User: The target is a DUF4254 domain-containing protein from Nocardia.

Target sequence: MRHSARATMLPDRDVLLAAFRGLPHDDHPILDAAGELALLHQLRDRIPRGEAERIDRRRAQLMRSIDRWVILAAPVPPAAADEHSETLGDLVDRLAMHSAQAFVVLAGAPESVFYDEWVRLDDLADSYQRLIDDLWAGVRSLPAYTY

Starting binder: DLEKYVEGLEKAMKKFFEKNKGKIKEKEGRIIQMMASYLFYFVRKVDDKDEELLKRLEKILEELLKFLEESKIDSKELKEKAKKALKKIKKIRQ

The predicted pose of the binder on its target:
């Protein structure tokens, strides 16, 4: 077979952050999941409590889809690779939550809260970038996902 | 609705421009890129008939481009996106 179904790359931080905003992107399972995760975080504070449980179930499905995709697509880590502390799905979900919070605070929060949220998002996105670089280089591995 | 978010972004970007005159570092470059991403999202969402909001977005885009030029940031892609967004708004407002 001339080529495999293996995906070429994990999206970089800037592409991922744009997907949280709903900006156009190339087809990629992680970007599709990220965009929906960000929307779900934005909606969670605006809906009845009973529907929050449904949103949380959908988030879990998306996080699992990220973890399944990366297991299939990323290089098999060597035995010496350092295991990262959280799954990729967990990390992308945290990024989506902070992206949604940075957006929500624009509508009336004090400026200091807004800047703090954006600094937090940038720090986490930087950590994401380092993780995906390390995964591709074979120096880090991901823990097993929960299911 | 959208107006509150644009007003918040406008305030944050003006404060950022004021505090970051001159050479900026890599982190500040990433932050302005994120702010611009919200701005481009708002440009996509704005109603073509909302003249007041279109004027605000045009002004913010012009201020962003001025900042990027004066700060000598390596920002070719960001400048291109901002120019494209500005061109779109100016065409709508004609």
């Amino acid at each position: 077979m001339r080529h495999s179904a293996r995906a070429t790359m994990l999206p970089d931080r800037d592409v991922l952050l744009a997907a949280f905003r709903g900006l156009p992107h190339d087809d990629h399972p992680i970007l599709d999941a990220a965009g929906e995760l960000a929307l779900l975080h934005q909606l969670r504070d605006r809906i009845p409590r009973g529907e929050a449980e449904r949103i949380d179930r959908r988030r879990a499905q998306l996080m699992r889809s990220i973890d399944r995709w990366v297991i299939l697509a990323a290089p098999v880590p060597p035995a010496a690779a350092d295991e990262h502390s959280e799954t990729l799905g967990d990390l992308v979900d945290r990024l989506a939550m902070h992206s949604a919070q940075a957006f929500v605070v624009l509508a009336g929060a004090p400026e200091s809260v807004f800047y703090d949220e954006w600094v937090r998002l940038d720090d986490l996105a930087d950590s994401y970038q380092r993780l995906i670089d390390d995964l591709w280089a074979g120096v880090r591995s991901l823990p097993a996902y929960t299911y | 609705d959208l107006e509150k978010y644009v007003e918040g972004l406008e305030k944050a970007m003006k404060k950022f421009f004021e505090k970051n005159k001159g050479k900026i570092k890599e982190k500040e470059g990433r932050i302005i890129q994120m702010m611009a991403s919200y701005l481009f999202y708002f440009v996509r969402k704005v109603d073509d008939k909302d003249e007041e909001l279109l004027k605000r977005l045009e002004k913010i885009l012009e201020e962003l481009l001025k900042f990027l030029e004066e700060s000598k940031i390596d920002s070719k892609e960001l400048k291109e996106k901002a120019k494209k967004a500005l061109k779109k708004i100016k065409k709508i407002r004609q």

Expert: All structures and binding effects here are predictions, so experiments might show something different.

User: Binder K27 touches target V119 and forms salt bridges with D122 and D123. What does K27R do?

Expert: The mutant is favored by the calculation and becomes the reference. R27 keeps both salt bridges but leaves V119, and binder Y38 gains a hydrogen bond to the target's S99 backbone. Arginine's broad charged group may suit the paired aspartates better.

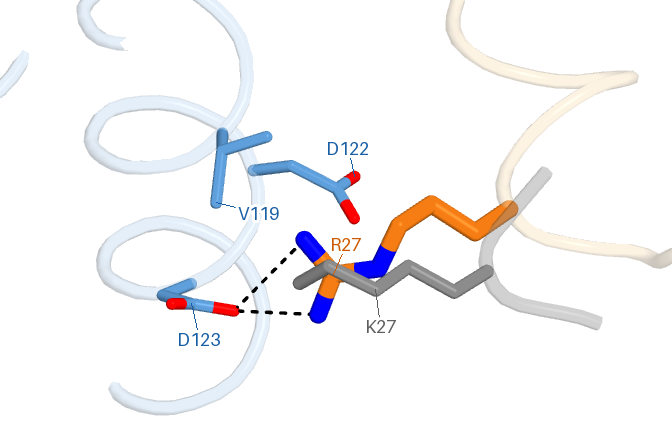
K27R beside target V119, D122 and D123, with the old side chain gray, the new one orange and target residues blue. Dashes in these pictures mark polar contacts in a single prediction; only those that persist from model to model count as bonds in the text.

User: What about A12N with Y41F? A12 rests on target F114, and Y41 on F103.

Expert: This pair underperforms in silico and is dropped. N12 still meets F114, while F41 shifts to target R21 and L23. A polar amide against an aromatic ring may be costly, but either replacement could be responsible.

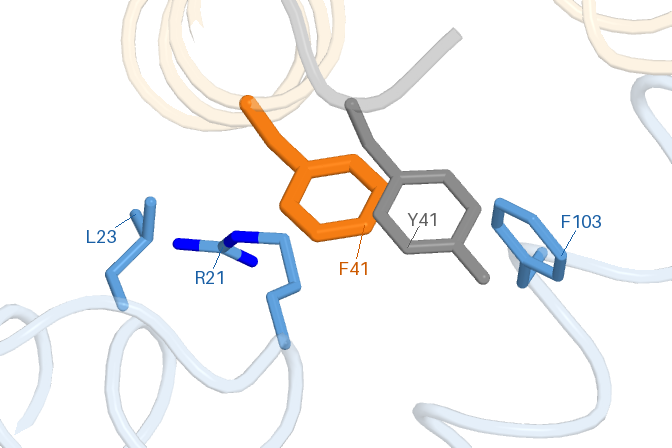
Y41F with target R21, L23 and F103.

User: K11 only grazes target E111. How does K11N fare?

Expert: The score is about level, so the reference stays. N11 has no lasting target contact, suggesting that the lysine contributes little.

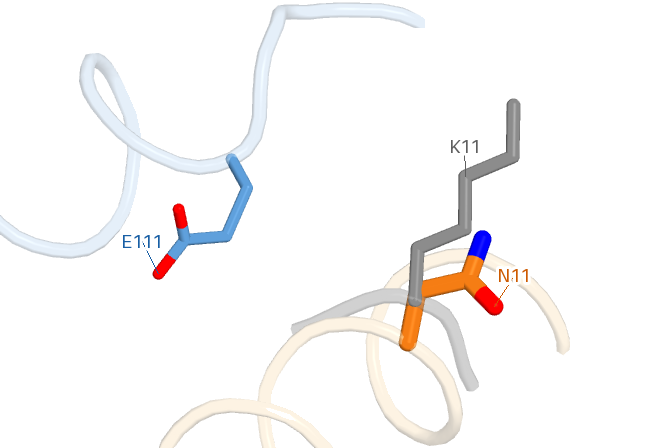
K11N near target E111.

User: K4 lies against target A107, and F42 against F103 and L106. What happens with K4P plus F42L?

Expert: It is a far better predicted binder, and both replacements carry forward. P4 keeps A107 and L42 keeps only F103. Binder L9, R27 and E28 gain contacts with target W118, V119 and Y115, respectively. The helices may seat better, though neither replacement can take sole credit.

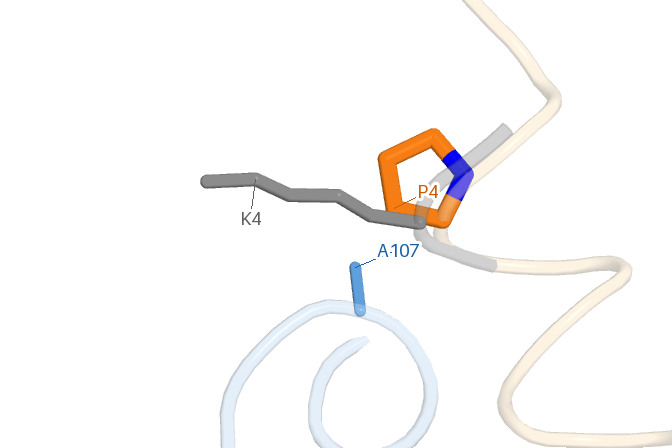
K4P beside target A107.

User: Y41 now contacts target R21 and F103. And Y41S?

Expert: Superior by the score, this becomes the reference. S41 stays against R21 and hydrogen-bonds to its backbone, while binder R44 reaches target P24. The new bond may outweigh the lost contacts of binder R27 with V119 and E28 with Y115.

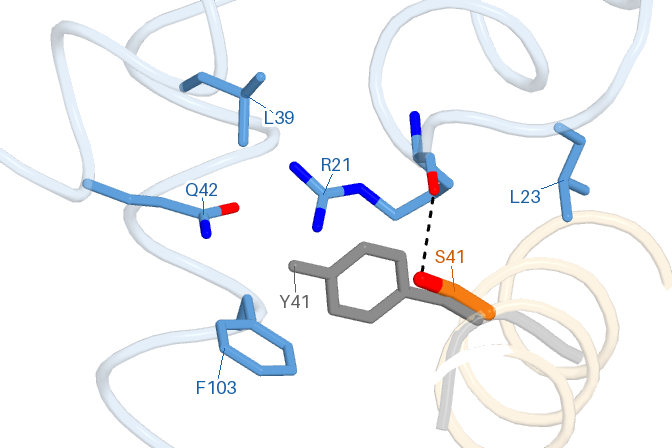
Y41S among target R21, L23 and F103.

User: Suppose P4K comes with S37T. P4 touches target A107, and S37 touches R21.

Expert: The calculation has no clear preference, so neither is kept. K4 retains A107, T37 adds target L23, and binder Y5 hydrogen-bonds to target R46, without evident net benefit.

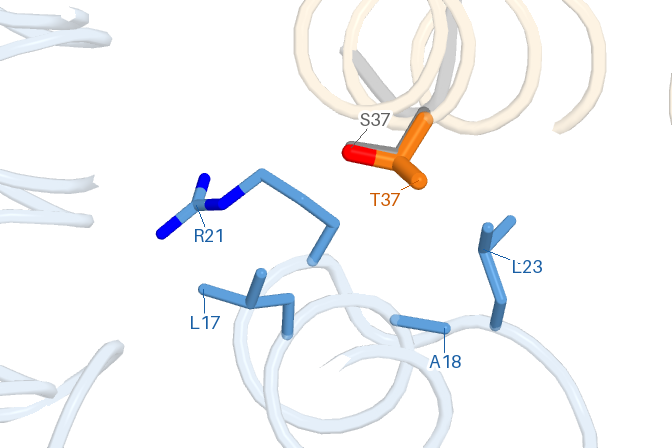
S37T with target L17, A18, R21 and L23.

User: What does P4F do at that same contact with target A107?

Expert: It is computed to be unfavorable, and proline stays. F4 still meets A107, and binder Y5 and L9 gain target V104 and L106, respectively. These contacts do not explain the decline.

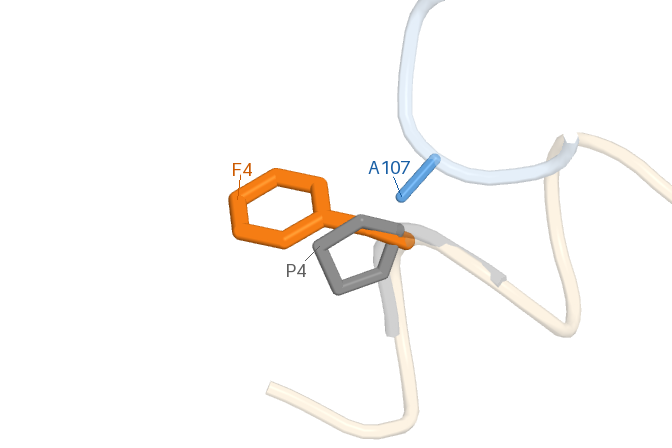
P4F next to target A107.

User: L9 sits against target W118, and L42 against F103. How about L9K with L42P?

Expert: The calculation strongly disfavors the mutant, which is discarded. No reliable bound arrangement emerges. Lysine may bury a charge in a nonpolar patch, and proline may disrupt the second helix, but their effects are not separated.

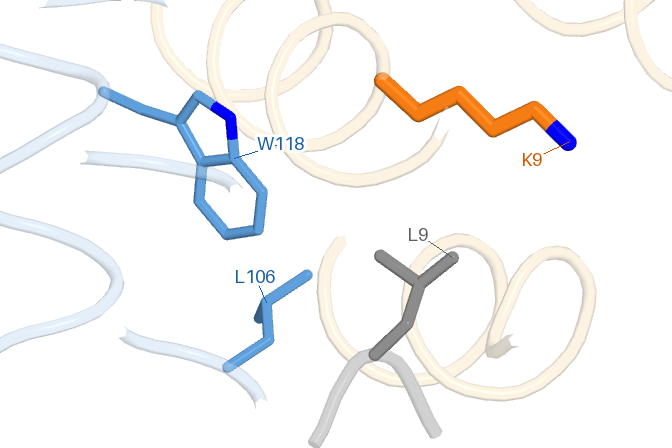
L9K overlaid on the reference pose, with target L106 and W118.

User: In the reference, K11 leans on target E111. Does K11T matter?

Expert: Predicted binding is essentially unchanged, and K11 stays. T11 also touches E111, and binder K15 forms a salt bridge with that glutamate, perhaps making up for the removed charge.

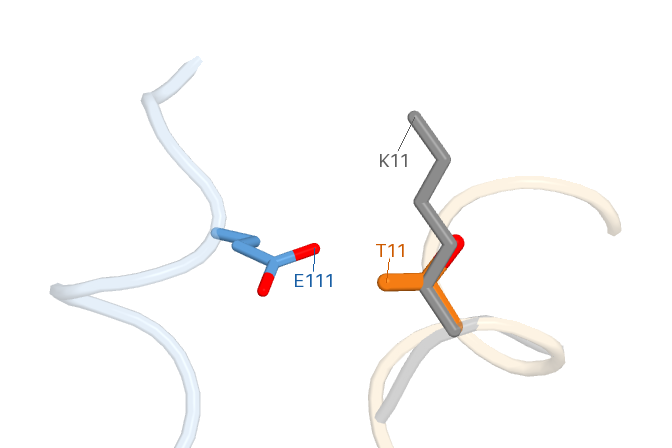
K11T beside target E111.

User: And P4K with R44L, where P4 meets target A107 and R44 meets P24?

Expert: They perform much like the reference in silico and are not adopted. K4 keeps A107, while L44 lies on target L23. This loop may accept either side chain.

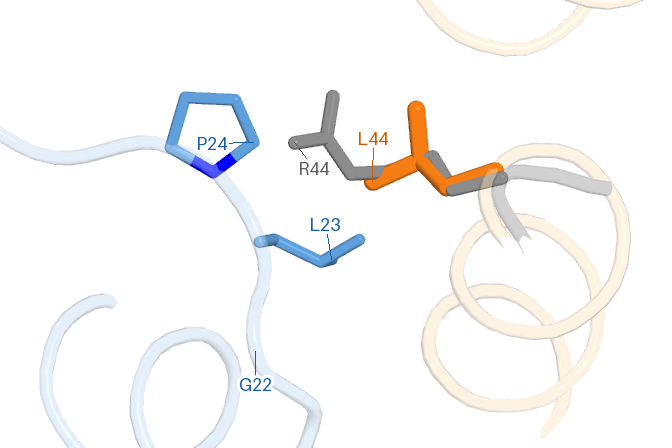
R44L by target G22, L23 and P24.

User: R27 pairs with target D122 and D123. What follows from R27I?

Expert: The mutant is far inferior by the score, so arginine remains. I27 loses both salt bridges and only brushes D122. This acidic patch appears to need a positive partner.

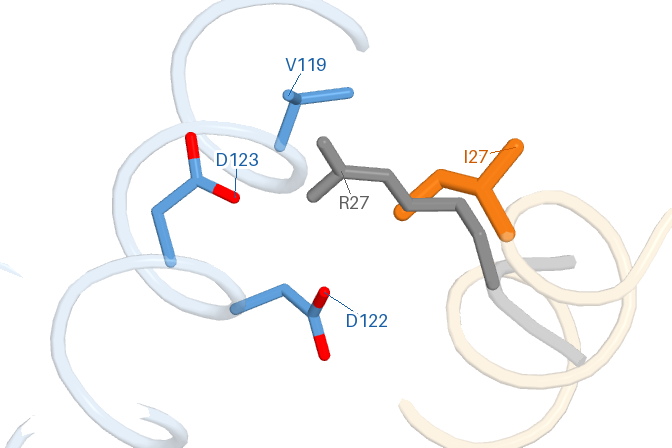
R27I with target V119, D122 and D123.

User: M35 rests on target W118. What about M35A?

Expert: It is computed to be roughly neutral, leaving the reference in place. A35 still touches W118, which gains binder I31 as a neighbor but loses binder Y38. The surrounding packing seems able to adjust to a shorter side chain.

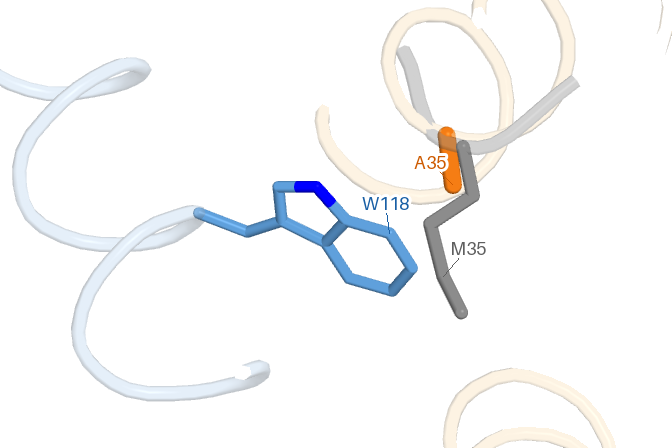
M35A against target W118.

User: R30 forms a salt bridge with target D122 near the like-charged R13, and S41 bonds to the target's R21 backbone. How does R30E with S41E do?

Expert: This is a much poorer predicted binder and is set aside. Its placement is too uncertain to assign contacts. E30 may repel D122, and E41 may fit poorly where serine sits; either could contribute.

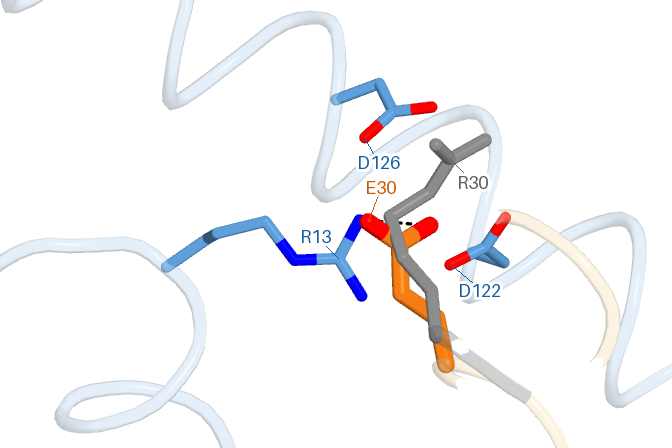
R30E near target R13, D122 and D126.

User: K11 contacts target E111, and L42 contacts F103. What if K11R accompanies L42K?

Expert: The pair underperforms badly in silico and is not kept. R11 forms a salt bridge with E111, but K42 has no stable partner, and binder L9 and A12 lose target W118. Losing nonpolar packing at F103 is a plausible cause, though it is not isolated.

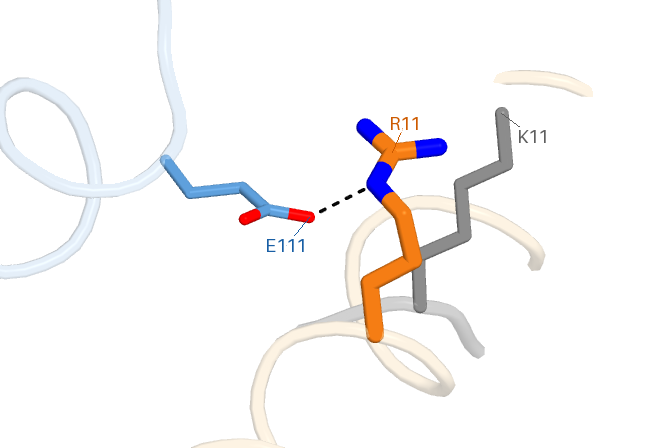
K11R by target E111, with the old binder overlaid on the new pose.

User: What does R30E do alone, given R30's contacts with target R13 and D122?

Expert: It is heavily disfavored by the calculation, and R30 stays. E30 puts a negative charge near D122, and binder L9, K11 and F16 lose their target contacts. Pairing with D122 apparently matters more than avoiding R13, and this replacement could suffice to explain the result with S41E.

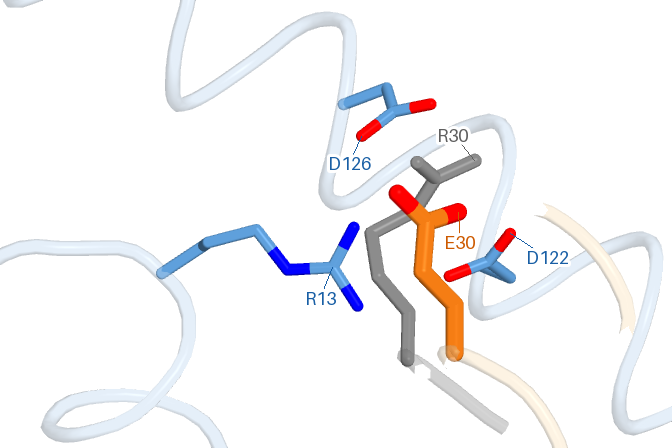
R30E alone, with target R13, D122 and D126.

User: E28 scarcely reaches target Y115. How does E28N compare?

Expert: It roughly ties by the score, so E28 remains. N28 lies against Y115 and hydrogen-bonds to it, but binder F16 loses that tyrosine, possibly cancelling the gain.

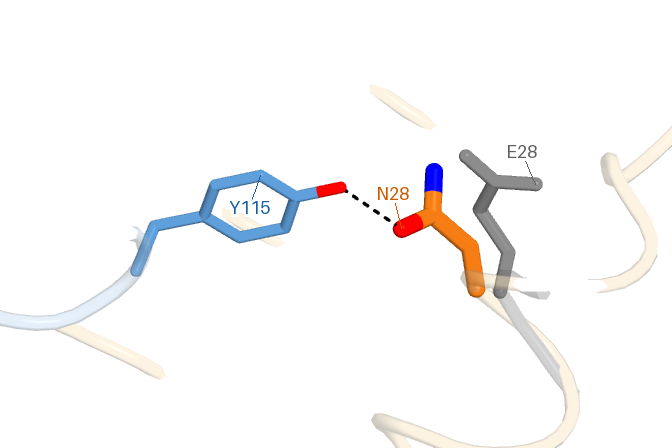
E28N beside target Y115.

User: L9 touches target W118, while Y38 nestles among target R21, A102, F103 and W118 and hydrogen-bonds to S99. What about L9E with Y38R?

Expert: The combination is computed to be highly unfavorable and is dropped. No dependable binding geometry is found. Charges probably suit this largely nonpolar surface poorly, though each one's share is unknown.

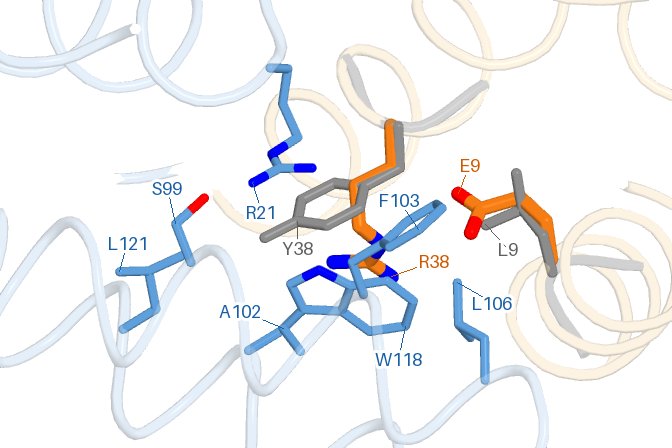
Y38R and L9E overlaid on the reference pose, with target residues including S99, F103 and W118.

User: S37 and S41 both touch target R21, with S41 bonding to its backbone. What comes of S37F plus S41Y?

Expert: Predicted binding is about the same, and the reference stands. F37 spreads over target L17, A18, R21 and L23, while Y41 meets R21 and F103 without the hydrogen bond. Added packing may offset the loss of serine at 41.

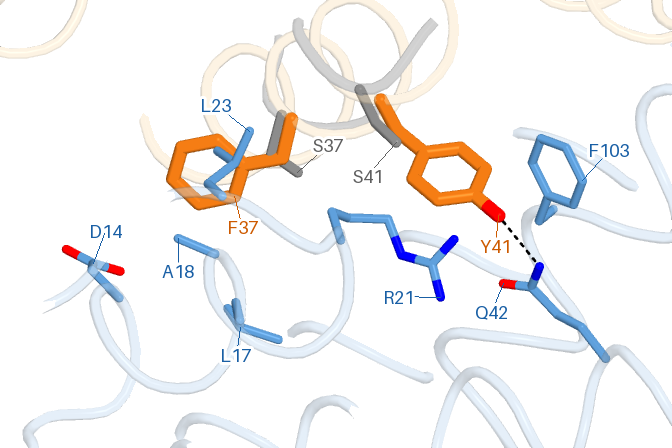
S37F and S41Y among target L17, A18, R21, L23 and F103.

User: Which design is best overall, and what does this target want?

Expert: The best carries K4P, K27R, Y41S and F42L, and is a far better predicted binder than the start, with a confidently modelled interface.

Final binder: DLEPYVEGLEKAMKKFFEKNKGKIKEREGRIIQMMASYLFSLVRKVDDKDEELLKRLEKILEELLKFLEESKIDSKELKEKAKKALKKIKKIRQ

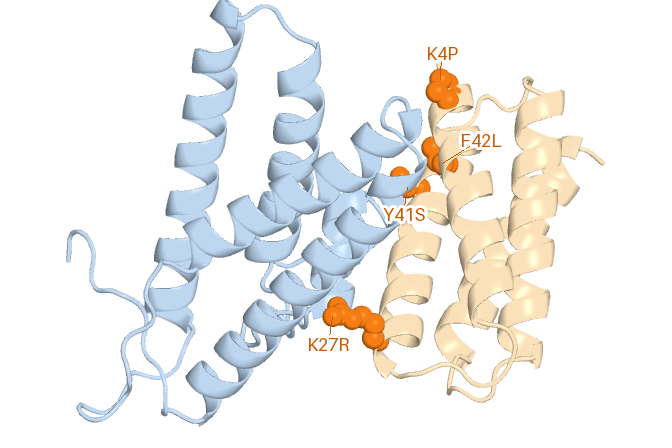
The final complex, with the target pale blue, the binder pale orange and side chains that differ from the start as orange spheres.

The predictions favor arginine at binder positions 27 and 30, facing the target's D122 and D123 patch. They favor a nonpolar center, with binder L9, M34 and Y38 on target W118 and binder Y38 and L42 on F103, although that rests on contacts and paired replacements. At binder position 41 they prefer serine, which bonds to the target's R21 backbone, over tyrosine.

Binder positions 11, 28, 35, 37 and 44 appear more tolerant, and extra contacts alone do not ensure better predicted binding. The calculations argue against removing the positive charge at 27, reversing it at 30 or placing phenylalanine at 4. Less directly, they also disfavor charges at 9, 38 and 42, and proline at 42.